Biochemist: The target is small ribosomal subunit protein uS17 from Katanobacteria, or possibly one domain of it. The site spans strands and neighbouring loops, and the binder is an antibody Fv.

Target sequence: MAKQITGTILSKSGEHTVTVGVDVMKIHPRYKKRYTRVTKYHVHDFSGTSQVGDVVTIIETRPISKTKKWIIVEKT

Starting Fv: VH: EVQLVESGGGLVQPGGSLRLSCAASGYISGLSLVHWVRQAPGKGLEWIGGIVPYYGTTIFSPKFKGRFTISADTSKNTAYLQMNSLRAEDTAVYYCARGGKGTPMAYWGQGTLVTVSS VL: DIQMTQSPSSLSASVGDRVTITCRASSSSSNIIVHWYQQKPGKAPKLLIYSNNKLQSGVPSRFSGSRSGTDFTLTISSLQPEDFATYYCQQQFFLYTFGQGTKVEIK

Structure prediction before any mutation:
């Protein structure tokens, strides 16, 4: 069973390599104010057609490379 | 144009098993997700899970994990939903669906009815 | 997973009315996106709005979608006879979850 998440393409470092960001809201323990942290994923784009700003669904798979174990499976 | 056709529904006794098929016509990418969704009579839509056919990678709603499995045969452009230990509450119309270009579940089959009764 | 609480469960309206249907997500993540579907009896669901506010091809412009915080809204600006149906929201962030549905009936 694979992990799945949806995020936004933040950057493109190669024809088939993108970084996808997922925002996580956190609460500062002392000031009790909300802030956002971005978790980044190294993602393989088999199509090579994805653009920065695209909203994509990624699924964890067996490693494509040492740092790339996520693939794009839907774009919206 | 992509068309999806579900088949394999029918009457089955509680505790039984059934395999549904989702056959696609036209070109489909084995790298994009195929979804299974069900709807009990008079009830809402319920997402079951999905598969990336080329990799065989599956995702599931926690509710269905363990009883249902999803597989695919890319040479036949077909995905499967294997349902085991069926119960009366599994009575529903079962749909497959997949995204279009830049859209989520834009293509749906007509559904296949599964009836689980004693 | 993320729960989608859809309201109202049903409503009665007249042709020409403005109709608003809301889904509330159980999580405040900014990455939650919501899609909206129409379903008529005996038919498969039909995609209307995707990614919160994008209109699917072939869908009339009287349909629109919006988001405010954890509330996602489908609006029909002037209800037509063919719009009497059941509407579902569906989130796409962690897994996929449908709301319970809203039946729109003739008054």

Structural biologist: All structures and outcomes here are computed, not measured. H: and L: mark heavy- and light-chain residues, numbered sequentially along each chain; unprefixed residues are the target's. Each trial is compared with the template, the best design so far.

Biochemist: What do H:p.Leu31Lys in CDR-H1 and L:p.Gln92Ile in CDR-L3 do?

Structural biologist: They are expected to enhance affinity greatly, and become the template. The starting Fv has no reliable placement. Now H:Lys31 rests against Phe46, while L:Ile92 packs against Thr6 and hydrogen-bonds to it through its own backbone. Either mutation could be responsible.

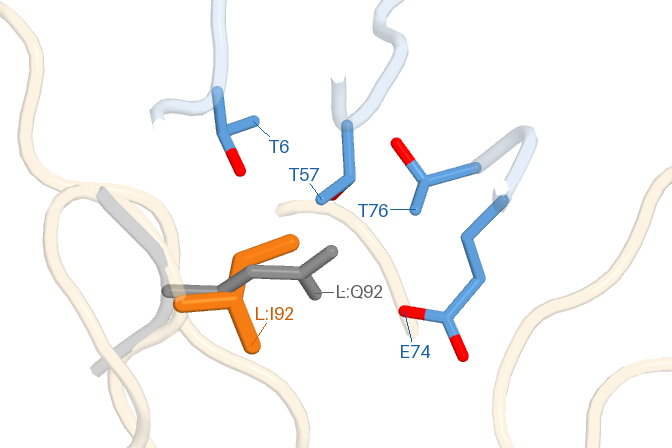
L:p.Gln92Ile near Thr6 and Thr57, with the old side chain gray, the new one orange and target residues blue. The close-ups each come from a single predicted structure, whose polar contacts are dashed; some don't hold up in repeat predictions, and the text doesn't count them.

Biochemist: And L:p.Ser30Lys in CDR-L1?

Structural biologist: It is a better predicted binder and is carried forward. Serine only grazes Asp23, and lysine makes no lasting contact. Long-range attraction to that aspartate is possible, but the contacts don't explain the gain.

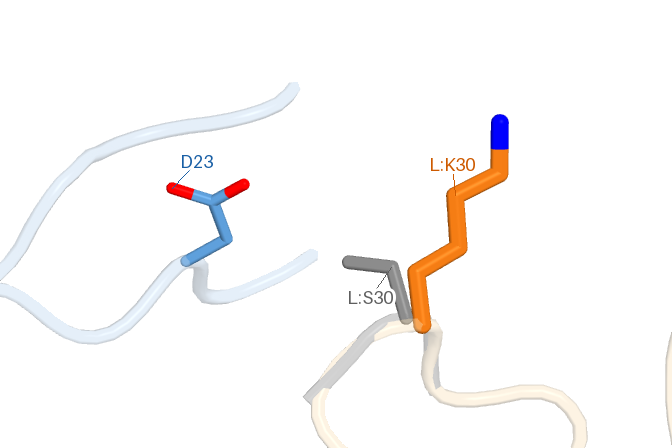
L:p.Ser30Lys beside Asp23.

Biochemist: What about H:p.Pro104Arg in CDR-H3 with L:p.Phe93Leu in CDR-L3?

Structural biologist: The pair is predicted to destabilize the complex severely, leaving no dependable pose. In the template, H:Pro104 lies against Thr76, while L:Phe93 covers Ile5 and Val22 and pairs backbones with Thr6. Losing proline's rigidity or the aromatic surface could each be costly.

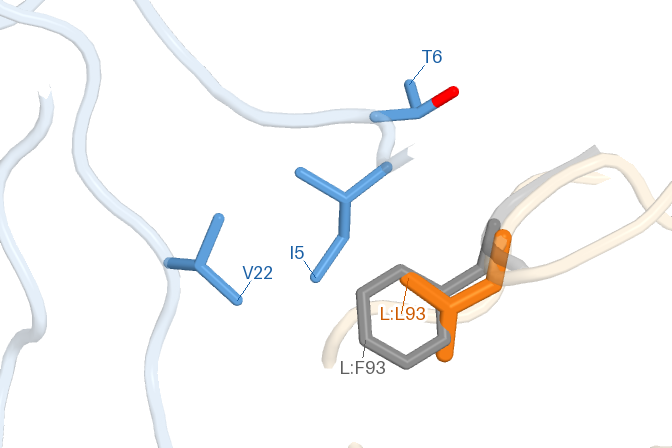
L:p.Phe93Leu overlaid on the template's pose, with Ile5, Thr6 and Val22.

Biochemist: How do L:p.Asn31Asp in CDR-L1 and L:p.Tyr96Phe in CDR-L3 fare?

Structural biologist: They are predicted to diminish binding sharply, with no convincing placement. L:Asn31 hydrogen-bonds to the backbone of Asp23, and L:Tyr96 to Glu74. Both mutations remove a side-chain donor, and aspartate may also repel Asp23.

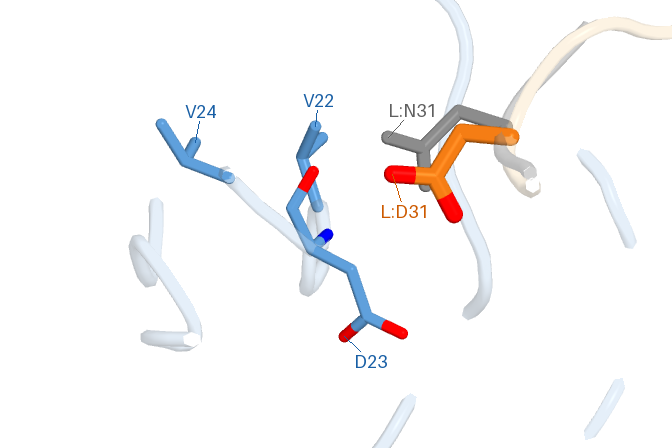
L:p.Asn31Asp overlaid on the template's pose, with Val22, Asp23 and Val24.

Biochemist: Suppose we combine L:p.Ser51Lys in CDR-L2 with L:p.Phe93Ile?

Structural biologist: That is a much poorer predicted binder, without a trustworthy pose. Lysine may be too long to reproduce serine's hydrogen bond to Thr76, and isoleucine, like leucine, may cover Ile5 and Val22 less well than a ring.

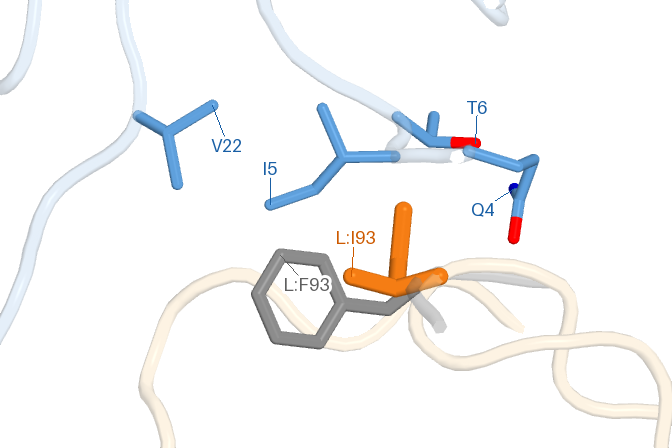
L:p.Phe93Ile overlaid on the template's pose, with Gln4, Ile5, Thr6 and Val22.

Biochemist: What happens with H:p.His35Tyr in CDR-H1 and L:p.Ser51Leu?

Structural biologist: They are expected to reduce affinity greatly, and the placement becomes uncertain. H:His35 packs against and hydrogen-bonds to Glu74, where tyrosine may be too bulky. Leucine's side chain cannot hydrogen-bond to Thr76. The two effects can't be separated.

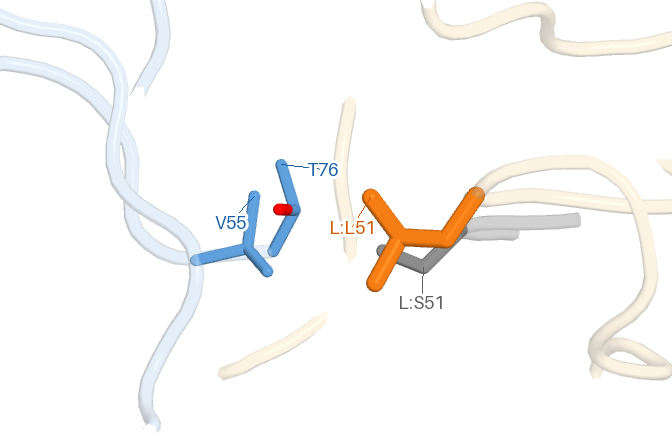
L:p.Ser51Leu near Val55 and Thr76.

Biochemist: And H:p.Lys31Tyr alone?

Structural biologist: It is predicted to boost binding and joins the template. Both residues lean on Phe46, but a ring plausibly makes a better partner for that aromatic side chain. Elsewhere, H:Tyr55 reaches Thr61, and H:Pro104 takes over from H:Leu33 in packing against Glu74.

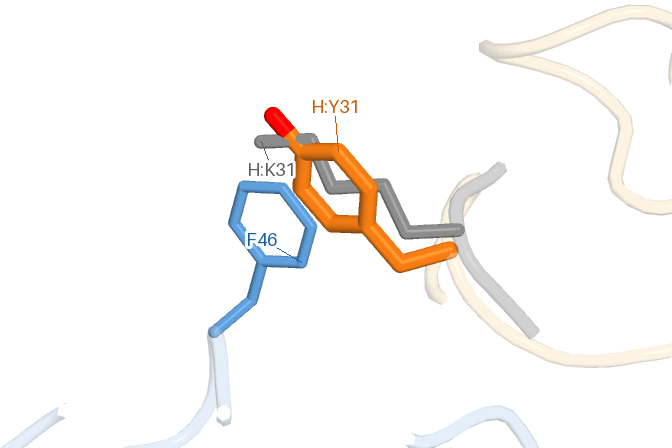
H:p.Lys31Tyr beside Phe46.

Biochemist: What does H:p.Thr103Lys do in CDR-H3?

Structural biologist: Predicted binding is essentially unchanged, so threonine stays. Either residue merely brushes Lys75, suggesting a peripheral position. New contacts from H:Tyr55 to Ile64 and L:Ile92 to Thr76 bring no net benefit.

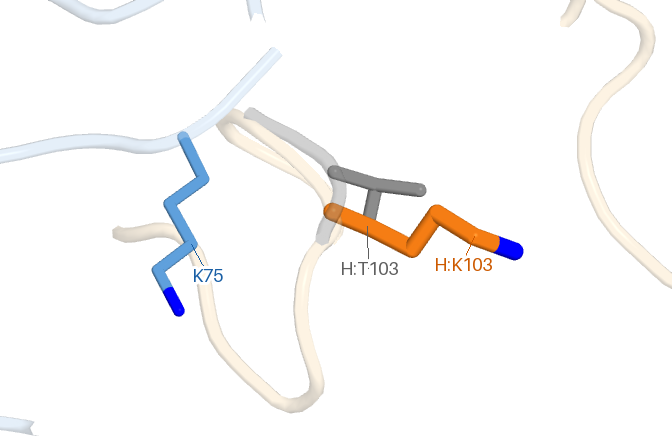
H:p.Thr103Lys beside Lys75.

Biochemist: How about L:p.Leu95Val and L:p.Tyr96Ala, both in CDR-L3?

Structural biologist: They are predicted to destabilize the complex heavily, and no reliable pose emerges. L:Leu95 bonds to Gln4 through its backbone, which valine could in principle do too. Alanine cannot replace tyrosine's bond to Glu74, making it the likelier cause.

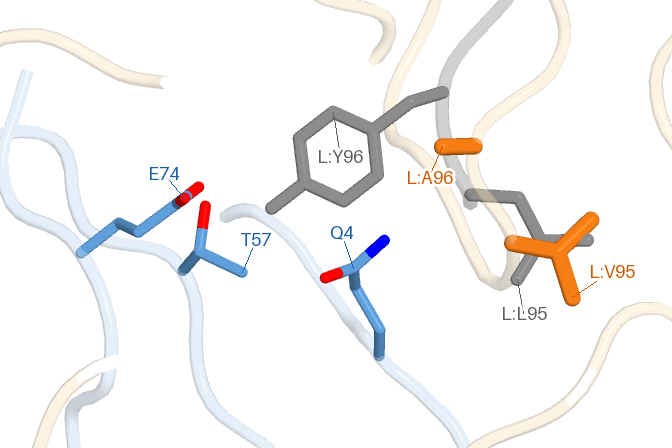
L:p.Tyr96Ala and L:p.Leu95Val near Gln4, Thr57 and Glu74.

Biochemist: And H:p.Tyr55Val in CDR-H2?

Structural biologist: Expected affinity stays about level, and the template stands. Tyrosine nestles among Phe46, Thr61, Arg62 and Ile71, whereas valine only skims Thr61 and Ile71. The contacts don't explain why so much packing is dispensable.

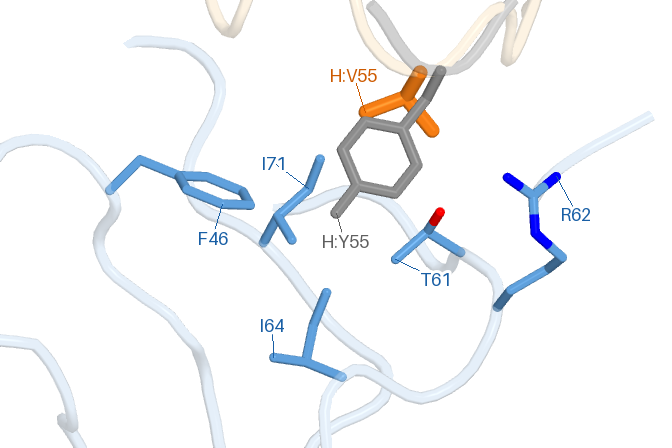
H:p.Tyr55Val among Phe46, Thr61, Arg62, Ile64 and Ile71.

Biochemist: What comes of L:p.Phe93Tyr with L:p.Leu95Gly?

Structural biologist: This is a poorer predicted binder, although both positions keep their contacts. H:Tyr55 trades Ile71 for Ile64, and H:Thr57 gains a hydrogen bond to Thr61. Perhaps the added hydroxyl suits the nonpolar Ile5 and Val22 poorly, or glycine loosens the loop.

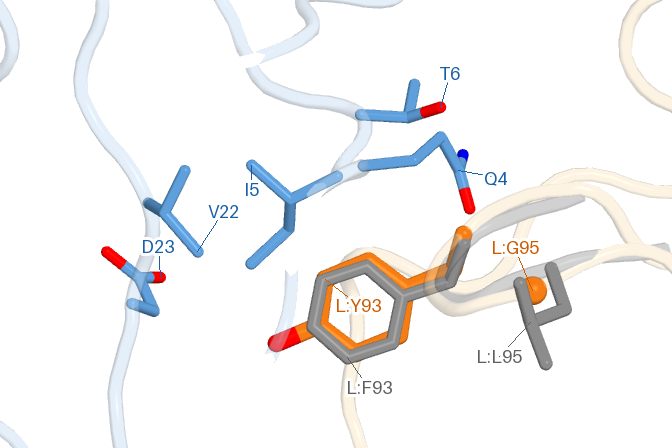
L:p.Phe93Tyr and L:p.Leu95Gly near Gln4, Ile5, Thr6 and Val22.

Biochemist: What about L:p.Ile92His?

Structural biologist: It is expected to reduce affinity substantially. Isoleucine's backbone bond to Thr6 gives way to histidine's hydrogen bonds with Thr6 and Thr57. L:Ser51 and L:Phe93 gain bonds too, while H:Pro104 leaves Glu74. The extra bonds may not repay the cost of stripping water from a polar ring.

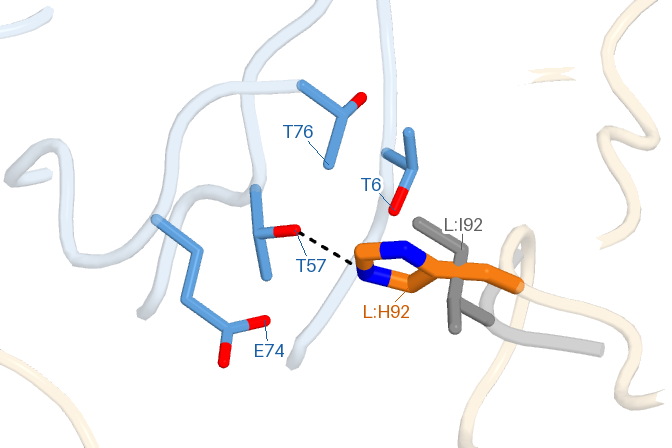
L:p.Ile92His near Thr6, Thr57, Glu74 and Thr76.

Biochemist: And H:p.Ile59Leu in CDR-H2 with L:p.Ile92Pro?

Structural biologist: They are predicted to diminish binding drastically, leaving the pose unresolved. H:Ile59 sits against the target's Gln4 and Ile59, a fit that leucine might alter. Proline lacks an amide hydrogen and constrains the backbone, so it may disrupt L:Ile92's bond to Thr6.

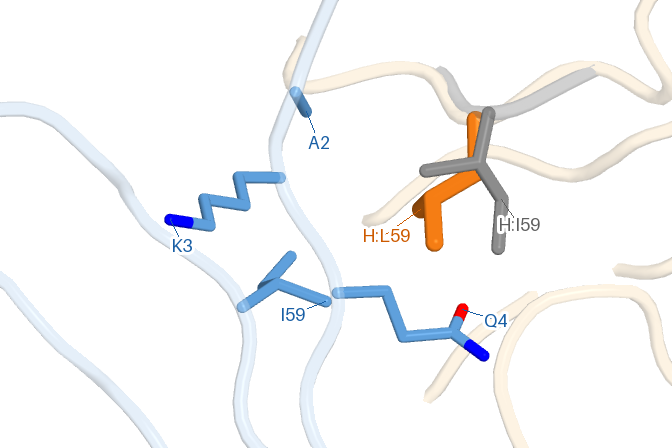
H:p.Ile59Leu near the target's Ala2, Gln4 and Ile59.

Biochemist: How do H:p.Tyr55Phe and, in CDR-L3, L:p.Phe94Ile fare?

Structural biologist: They are predicted to stabilize the complex, and both enter the template. H:Phe55 keeps Phe46, Thr61 and Ile71, exchanging Arg62 for Ile64. L:Ile94 packs against Ile5, where phenylalanine only grazes Gln4. L:Phe93 adds a backbone bond to Gln4, and H:Leu33 replaces H:Pro104 against Glu74. Better nonpolar packing is plausible, but neither mutation is isolated.

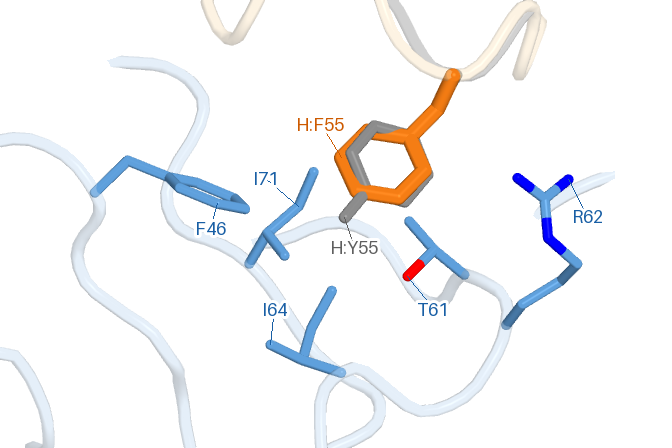
H:p.Tyr55Phe among Phe46, Thr61, Arg62, Ile64 and Ile71.

Biochemist: What of L:p.Tyr50Glu in the framework with L:p.Tyr96Asp?

Structural biologist: That is a far poorer predicted binder. Glutamate gives up tyrosine's packing on Thr76. L:Asp96 hydrogen-bonds to Gln4 but loses Glu74, which probably repels it. H:Leu33 also loses the target's Ile59 and Val73, including its backbone pairing, and new packing elsewhere doesn't compensate.

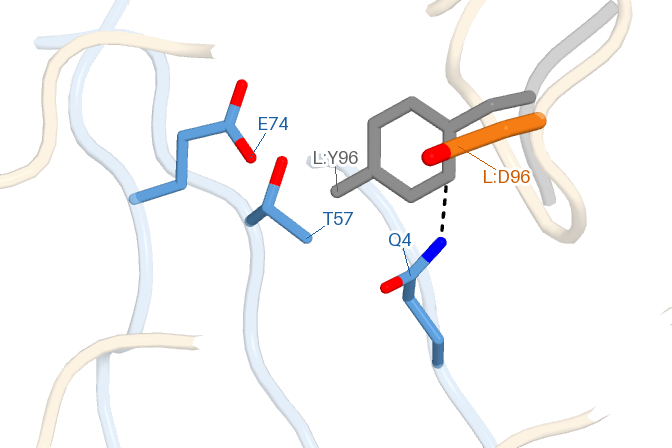
L:p.Tyr96Asp near Gln4, Thr57 and Glu74.

Biochemist: Which design comes out best overall?

Structural biologist: The one carrying H:p.Leu31Tyr, H:p.Tyr55Phe, L:p.Ser30Lys, L:p.Gln92Ile and L:p.Phe94Ile. It is a far better predicted binder than the start, with a confidently modelled interface.

Final Fv: VH: EVQLVESGGGLVQPGGSLRLSCAASGYISGYSLVHWVRQAPGKGLEWIGGIVPYFGTTIFSPKFKGRFTISADTSKNTAYLQMNSLRAEDTAVYYCARGGKGTPMAYWGQGTLVTVSS VL: DIQMTQSPSSLSASVGDRVTITCRASSSSKNIIVHWYQQKPGKAPKLLIYSNNKLQSGVPSRFSGSRSGTDFTLTISSLQPEDFATYYCQQIFILYTFGQGTKVEIK

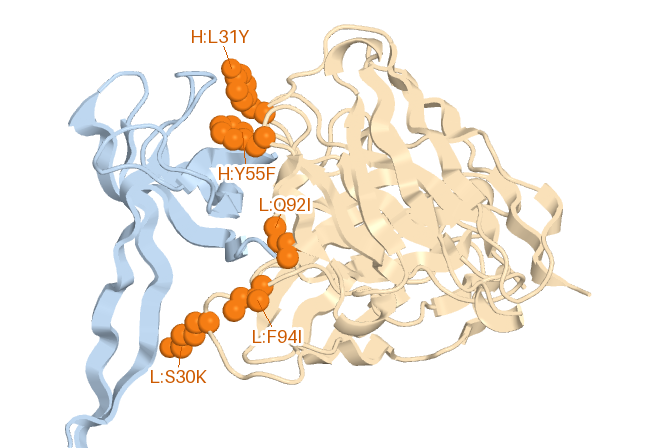
The final complex, with the target pale blue, the binder pale orange and side chains that differ from the start as orange spheres.

Biochemist: So what does this target want from a binder?

Structural biologist: The predictions favor backbone hydrogen bonds from CDR-L3 to Gln4 and Thr6, with nonpolar side chains alongside: L:Ile92 on Thr6, L:Phe93 over Ile5 and Val22, and L:Ile94 on Ile5. In the heavy chain, H:Leu33 pairs backbones with Val73, and an aromatic H:Tyr31 suits Phe46. H:Phe55 and H:Thr103 look more tolerant of change.

They also favor keeping the hydrogen-bonding side chains: H:His35 and L:Tyr96 for Glu74, a small L:Ser51 for Thr76, and L:Asn31 for Asp23. They disfavor histidine or proline in place of L:Ile92, aliphatic replacements for L:Phe93, and acids facing Asp23 or Glu74. Apart from the histidine, those warnings and the case for each polar residue rest on paired mutations, so they remain inferences.